# Variants of a nanobody designed against a PadR family transcriptional regulator

The target is a PadR family transcriptional regulator from Thermoprotei.

Target sequence: MTLREEPPLRRLKKKTGVECLWIYILAYLKSRDRYPYEIIHIIREKHGFDPGLVLPYVVFKKLEKANYVVSKTIGNRKYYSITDKGRRLLEDGLKYLEELVNSLKEAD

Starting nanobody, numbered sequentially along the chain: QVQLQESGGGLVQPGGSLRLSCAASGDVDTIDAVGWYRQSPGKQRELVATIFDSGGTLHVYSVKGRFTISRENAKNAWYLQMNSLKPEDTGVYYCHALWDIFRESWGQGTQVTVSS

All structures here are predicted, and every binding outcome is computed from their interfaces rather than measured.

(1) The first trial introduces F102Y in CDR3, where the nanobody's Phe102 rests against Glu19 in a target loop and Leu55 in a target helix. The mutation is predicted to boost binding, and the variant becomes the running best. Tyr102 keeps both contacts and also reaches the target's Val59. Tyrosine preserves the aromatic ring and extends it by a hydroxyl, so it probably fills the space between loop and helix more completely.

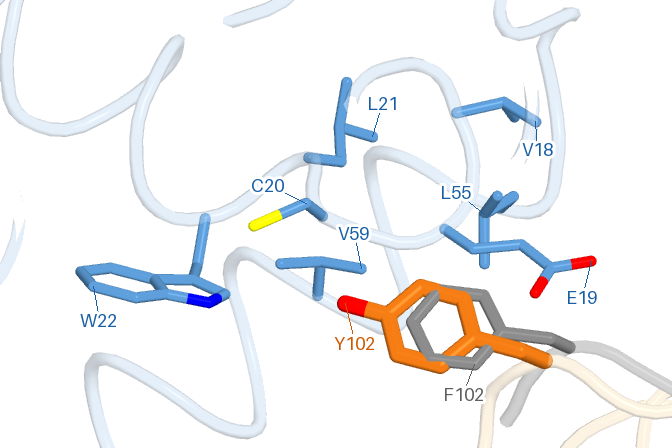
F102Y, with the old side chain in gray, the new one in orange, and target residues including Glu19, Leu55 and Val59 in blue. Throughout, dashed lines are the polar contacts of just the one model drawn; only those that persist from model to model count as bonds in the text.

(2) D53S in CDR2 is paired with I101V in CDR3. The nanobody's Asp53 has no lasting contact with the target, while Ile101 lies against target Lys62. The pair comes out ahead in the prediction, and both mutations are carried forward. Ser53 likewise finds no steady partner, Val101 stays on Lys62, and the nanobody's Leu98 shifts from target Val54 to Val58. A smaller residue at 101 may let CDR3 settle differently on the helix, but the contacts offer no clear explanation, and neither mutation can be credited alone.

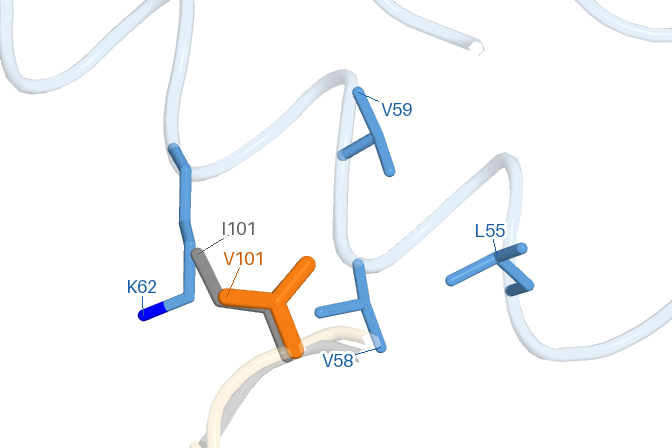
I101V beside target residues Leu55, Val58, Val59 and Lys62.

(3) V101L alters the valine just introduced, whose contact is with target Lys62. This variant scores below the running best, so valine stays. Leu101 touches the target's Leu55 and Val58 as well as Lys62, and the nanobody's Tyr102 gains a hydrogen bond to the backbone of target Glu19. These added contacts do not explain the result. One possibility is that the compact valine suits the conformation of CDR3 better than a longer side chain does.

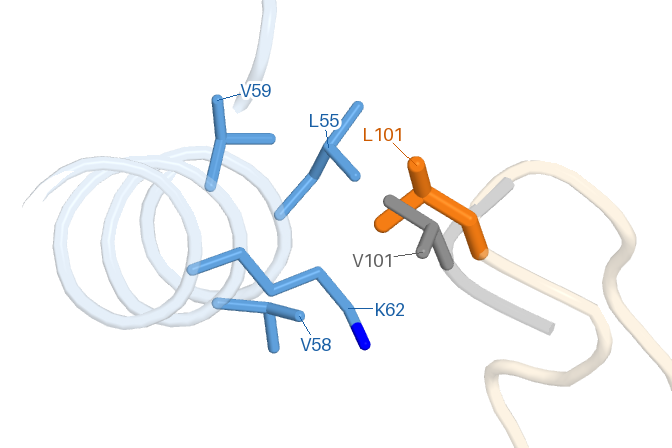
V101L with Leu55, Val58, Val59 and Lys62 of the target.

(4) F52M and L98A are made together. In CDR2, Phe52 lies across the target's Val54, Tyr57 and Val58, and in CDR3, Leu98 meets its Leu55 and Val58. The combination is predicted to destabilize the complex greatly and is set aside. The nanobody can no longer be placed reliably, so new contacts cannot be assigned. Exchanging a flat ring for a flexible chain while cutting leucine back to a methyl group probably strips much of the nonpolar cover from the helix, although the share of each mutation is unknown.

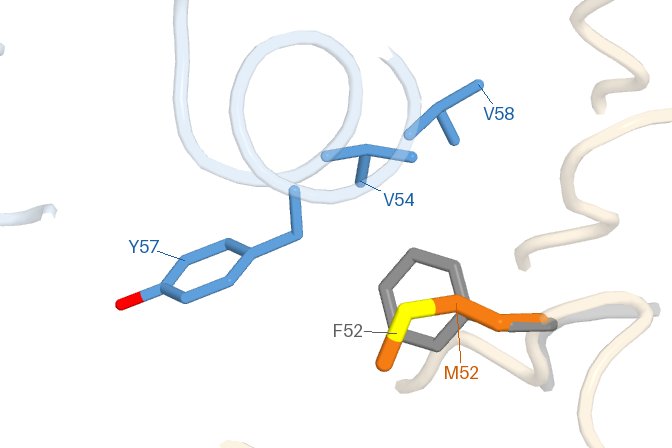
F52M superimposed on the earlier design's pose, near target Val54, Tyr57 and Val58.

(5) This trial combines A33M in CDR1 with Y102L. The nanobody's Ala33 only grazes target Val54, whereas Tyr102 contacts target Glu19, Leu55 and Val59. In the prediction the variant comes out far behind, and neither mutation is kept. No dependable binding arrangement emerges. Methionine may be too long for the space around alanine, and leucine lacks the reach and flat face of tyrosine; either could be responsible.

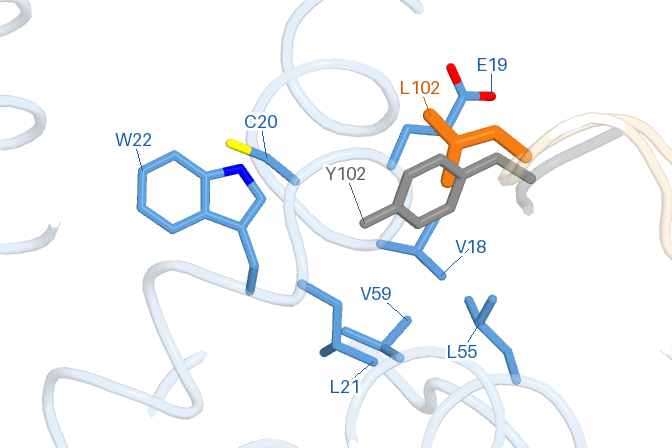
Y102L laid onto the earlier design's pose, among target residues including Glu19, Leu55 and Val59.

(6) T50I and L58Y both fall in CDR2. Thr50 sits against target Val54, and the nanobody's Leu58 makes no consistent contact. Together they are predicted to diminish binding sharply, leaving the running best unchanged. The modelled complex is too uncertain to show what the new residues touch. Isoleucine might seem a natural partner for a valine, but it is larger than threonine and has no hydroxyl. Crowding at position 50 is plausible, as is a disturbance from the new tyrosine.

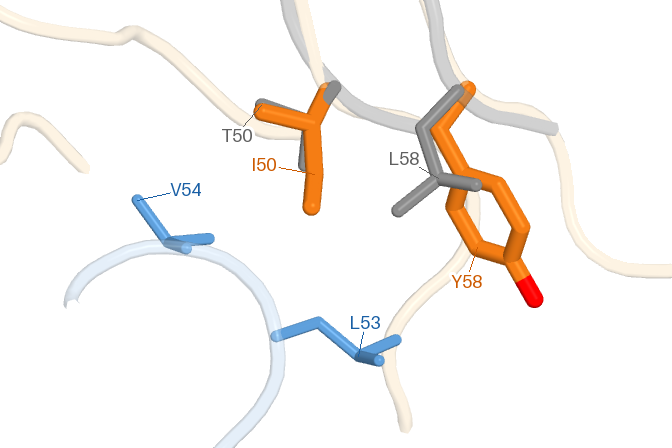
T50I and L58Y shown with target Leu53 and Val54.

(7) D32Y is tested with T50V. Asp32 in CDR1 leans on target Val58 and forms a salt bridge with target Lys62, while Thr50 in CDR2 meets target Val54. The variant scores far below the running best and is dropped. Its position on the target is unresolved. Tyrosine cannot supply the negative charge of the salt bridge, and valine keeps the shape of threonine without its polarity. Either loss may matter, and this trial cannot separate them.

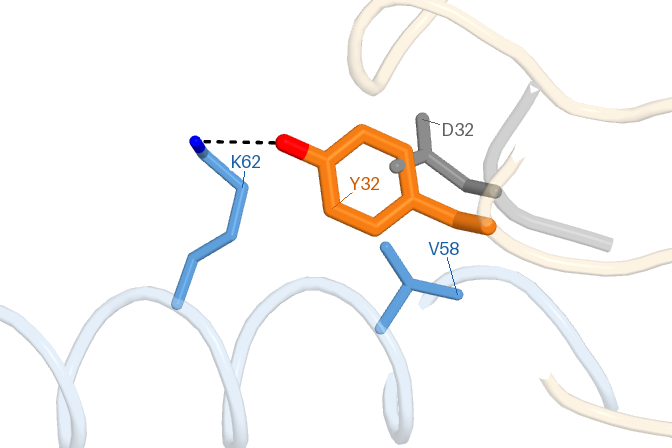
D32Y next to target Val58 and Lys62.

(8) D32N alone replaces the aspartate that touches target Val58 and pairs with Lys62. The mutation is predicted to destabilize the complex, and Asp32 is retained. Asn32 still touches Val58, but its salt bridge is gone, and the nanobody's Asp100 pairs with Lys62 instead. Elsewhere in CDR3, Val101 moves from Lys62 to target Glu19 and Leu55, Leu98 loses target Val58, and Tyr102 loses Leu55. Because asparagine is nearly the size of aspartate, the result suggests that the charge at position 32 matters, perhaps partly by keeping CDR3 aligned on the helix.

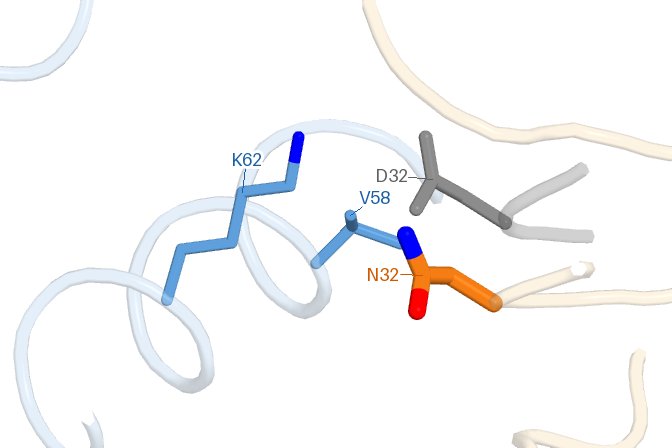
D32N with the target's Val58 and Lys62.

(9) Y102I puts a branched aliphatic residue in place of the tyrosine that spans target Glu19, Leu55 and Val59. It comes out behind in the prediction and is not carried forward. Ile102 holds on to Glu19 but reaches neither helix residue. Hydrophobic character alone therefore seems insufficient here, and the side chain probably needs the length and shape to bridge loop and helix.

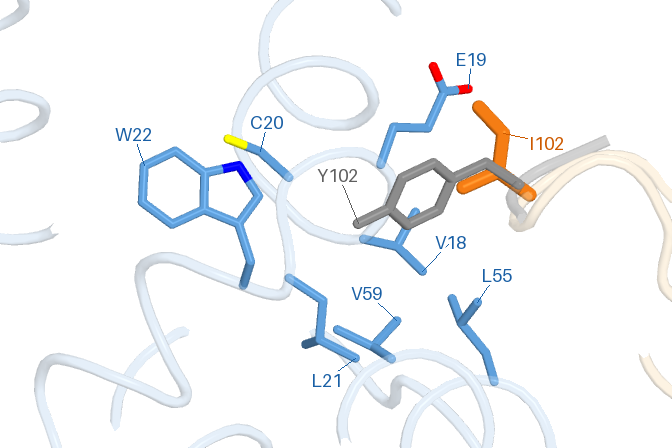
Y102I among target residues Val18 to Trp22, Leu55 and Val59.

(10) D32H and Y102M change both the nanobody's salt bridge partner for target Lys62 and its ring against target Glu19, Leu55 and Val59. Binding is predicted to diminish greatly, so the running best stands. There is no trustworthy placement from which to read contacts. Histidine is mostly uncharged near neutral pH and methionine has no ring, so the variant may lose electrostatic attraction and packing at once.

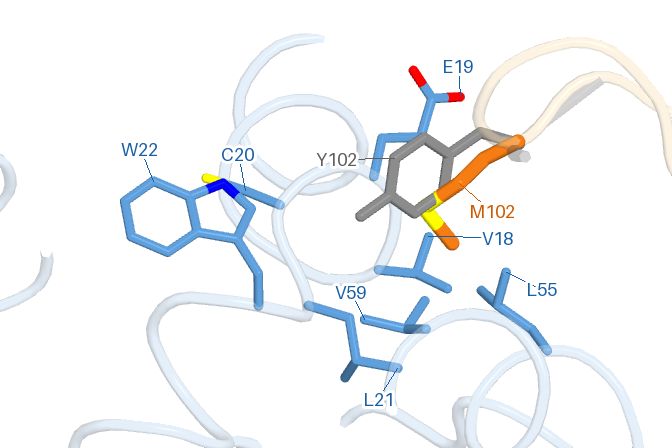
Y102M overlaid on the earlier design's pose, with target residues including Glu19, Leu55 and Val59.

(11) D100G and V101L alter neighbouring CDR3 residues. Asp100 has no regular partner in the running best, and Val101 touches target Lys62. The pair scores below the running best and is discarded. Gly100 makes no steady contact, Leu101 stays against Lys62, and the nanobody's Tyr102 again forms a hydrogen bond to the backbone of target Glu19. The contacts do not account for the decline. Since V101L also falls behind alone, leucine may be the cause, and any flexibility added by glycine does not compensate.

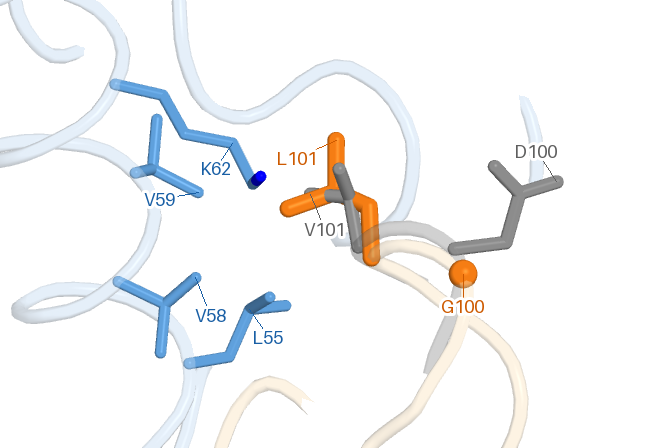
V101L and D100G near target Leu55, Val58, Val59 and Lys62.

(12) D32W is combined with L58R. The nanobody's Asp32 engages target Val58 and Lys62, while its own Leu58 has no persistent contact. The mutations are predicted to destabilize the complex severely, and neither is adopted. No well-defined docking is obtained. Tryptophan replaces a small acid with a large neutral ring system, and arginine adds positive charge to a nanobody facing a lysine-bearing helix. Both changes could weaken the electrostatic match.

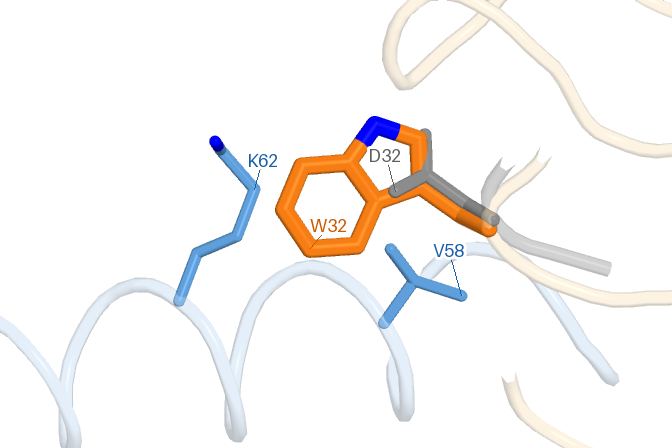
D32W beside Val58 and Lys62 of the target.

(13) In D32F with Y102W, aromatic residues replace the aspartate paired with target Lys62 and the tyrosine lying on target Glu19, Leu55 and Val59. This variant comes out far behind in the prediction and is not retained. Its binding geometry is too doubtful to describe. Phenylalanine cannot form the salt bridge, and tryptophan may be too wide for the tyrosine's site. With position 32 also changed, however, the trial does not establish how Trp102 would fare alone.

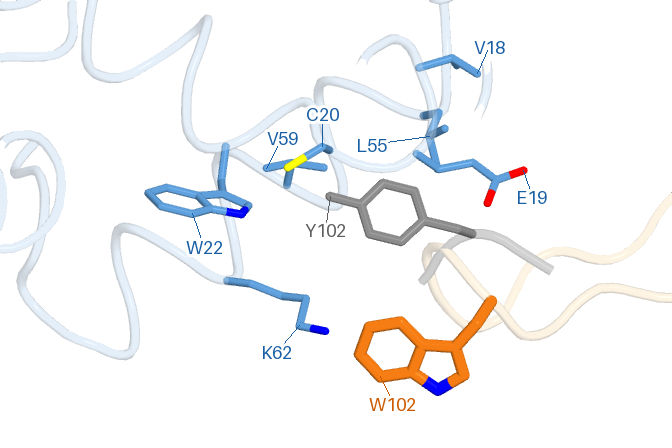
Y102W with target residues including Glu19, Trp22, Leu55, Val59 and Lys62.

(14) Y102M is now made alone, again removing the ring that contacts target Glu19, Leu55 and Val59. The variant scores far below the running best, which keeps its tyrosine. Like isoleucine, Met102 touches only Glu19. The lost helix contacts support the idea that a rigid ring is what spans this site, though they do not explain why methionine fares worse than isoleucine. This mutation could by itself account for much of the decline in trial 10.

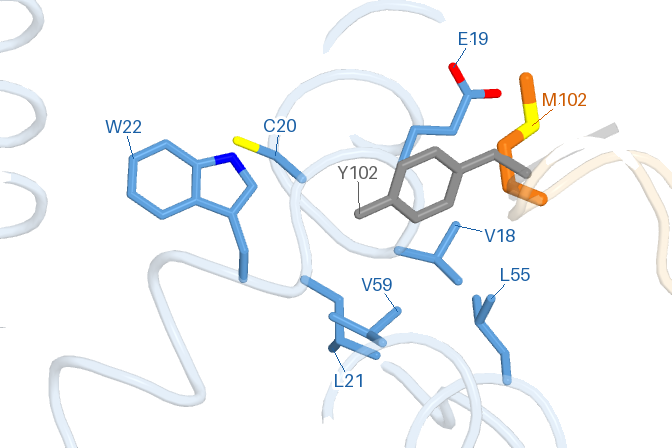
Y102M shown with target Val18 to Trp22, Leu55 and Val59.

(15) D32Y and A33T modify adjacent CDR1 residues, where Asp32 contacts target Val58 and Lys62 and Ala33 just brushes target Val54. They are predicted to diminish binding by a wide margin and are left out. Tyr32 keeps the Val58 contact and forms a hydrogen bond to Lys62, while Thr33 sits more fully against Val54. A neutral hydrogen bond is probably a poor substitute for the salt bridge, in keeping with D32N, although added bulk at either position may contribute.

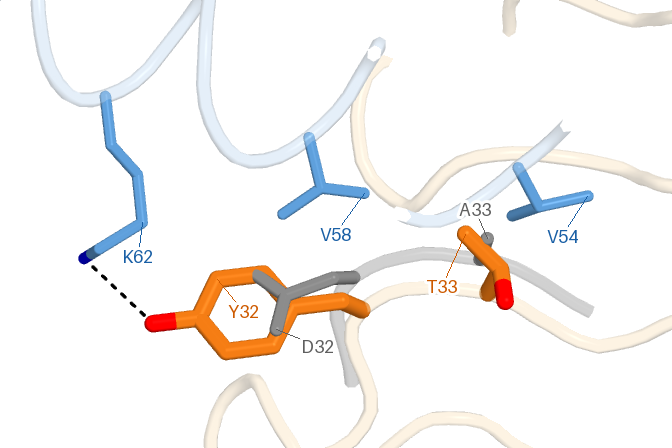
D32Y and A33T with target Val54, Val58 and Lys62.

(16) S54D and G56D place aspartates in CDR2. The nanobody's Ser54 makes only glancing contact with target Lys61, and its Gly56 has no stable contact. The pair is predicted to stabilize the complex and joins the running best. Both aspartates form salt bridges with Lys61, and Asp54 also packs against it. The nanobody's Phe52 now touches that lysine too, and its Leu98 shifts from target Val58 to Val54. Pairing with a previously little-used positive charge is the likely benefit, though the separate contributions of the aspartates are unknown.

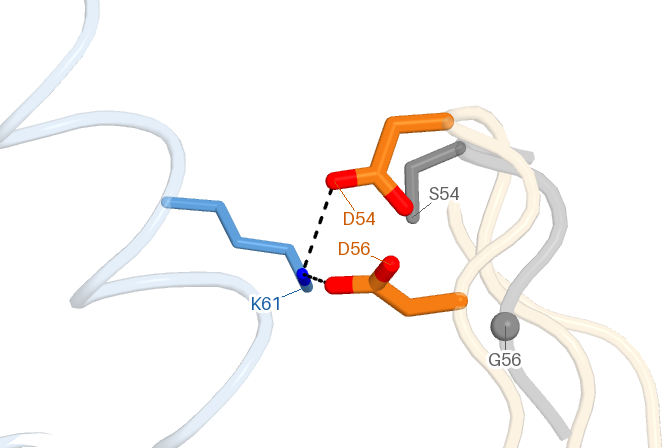
S54D and G56D beside target Lys61.

The best design overall carries D53S, S54D, G56D, I101V and F102Y. It scores far above the starting nanobody, and its interface is predicted with moderate confidence.

Final sequence: QVQLQESGGGLVQPGGSLRLSCAASGDVDTIDAVGWYRQSPGKQRELVATIFSDGDTLHVYSVKGRFTISRENAKNAWYLQMNSLKPEDTGVYYCHALWDVYRESWGQGTQVTVSS

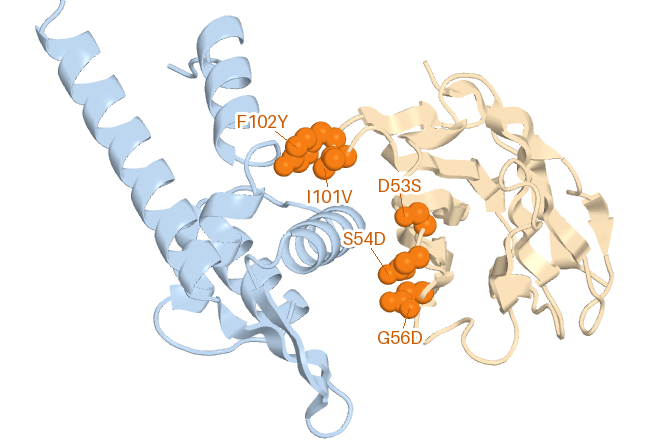
The whole final complex, with the target in pale blue, the nanobody in pale orange, and side chains that differ from the start as orange spheres.

Against this target, the predictions favor a binder that covers the nonpolar face of the helix from Val54 to Lys62 and meets its lysines with acidic residues. The cover comes from framework Leu47 on target Leu53 and Val54, Thr50 on Val54, Phe52 across Val54, Tyr57, Val58 and Lys61, and Leu98 on Val54 and Leu55. Support for these individual side chains is indirect, since Leu47 is never varied and the others change only in paired mutations. The charge comes from the binder's Asp32, facing target Lys62, and its Asp54 and Asp56, facing target Lys61. In CDR3, tyrosine is the preferred residue tried at 102, linking the target's Glu19 loop to Leu55 and Val59, and valine is preferred to leucine at 101.

The predictions argue against neutral replacements for the binder's Asp32, aliphatic side chains at 102, and giving up the ring at 52 together with the bulk at 98. Extra contacts alone do not assure a predicted gain; the favored designs keep the nonpolar packing intact and place complementary charges beside it.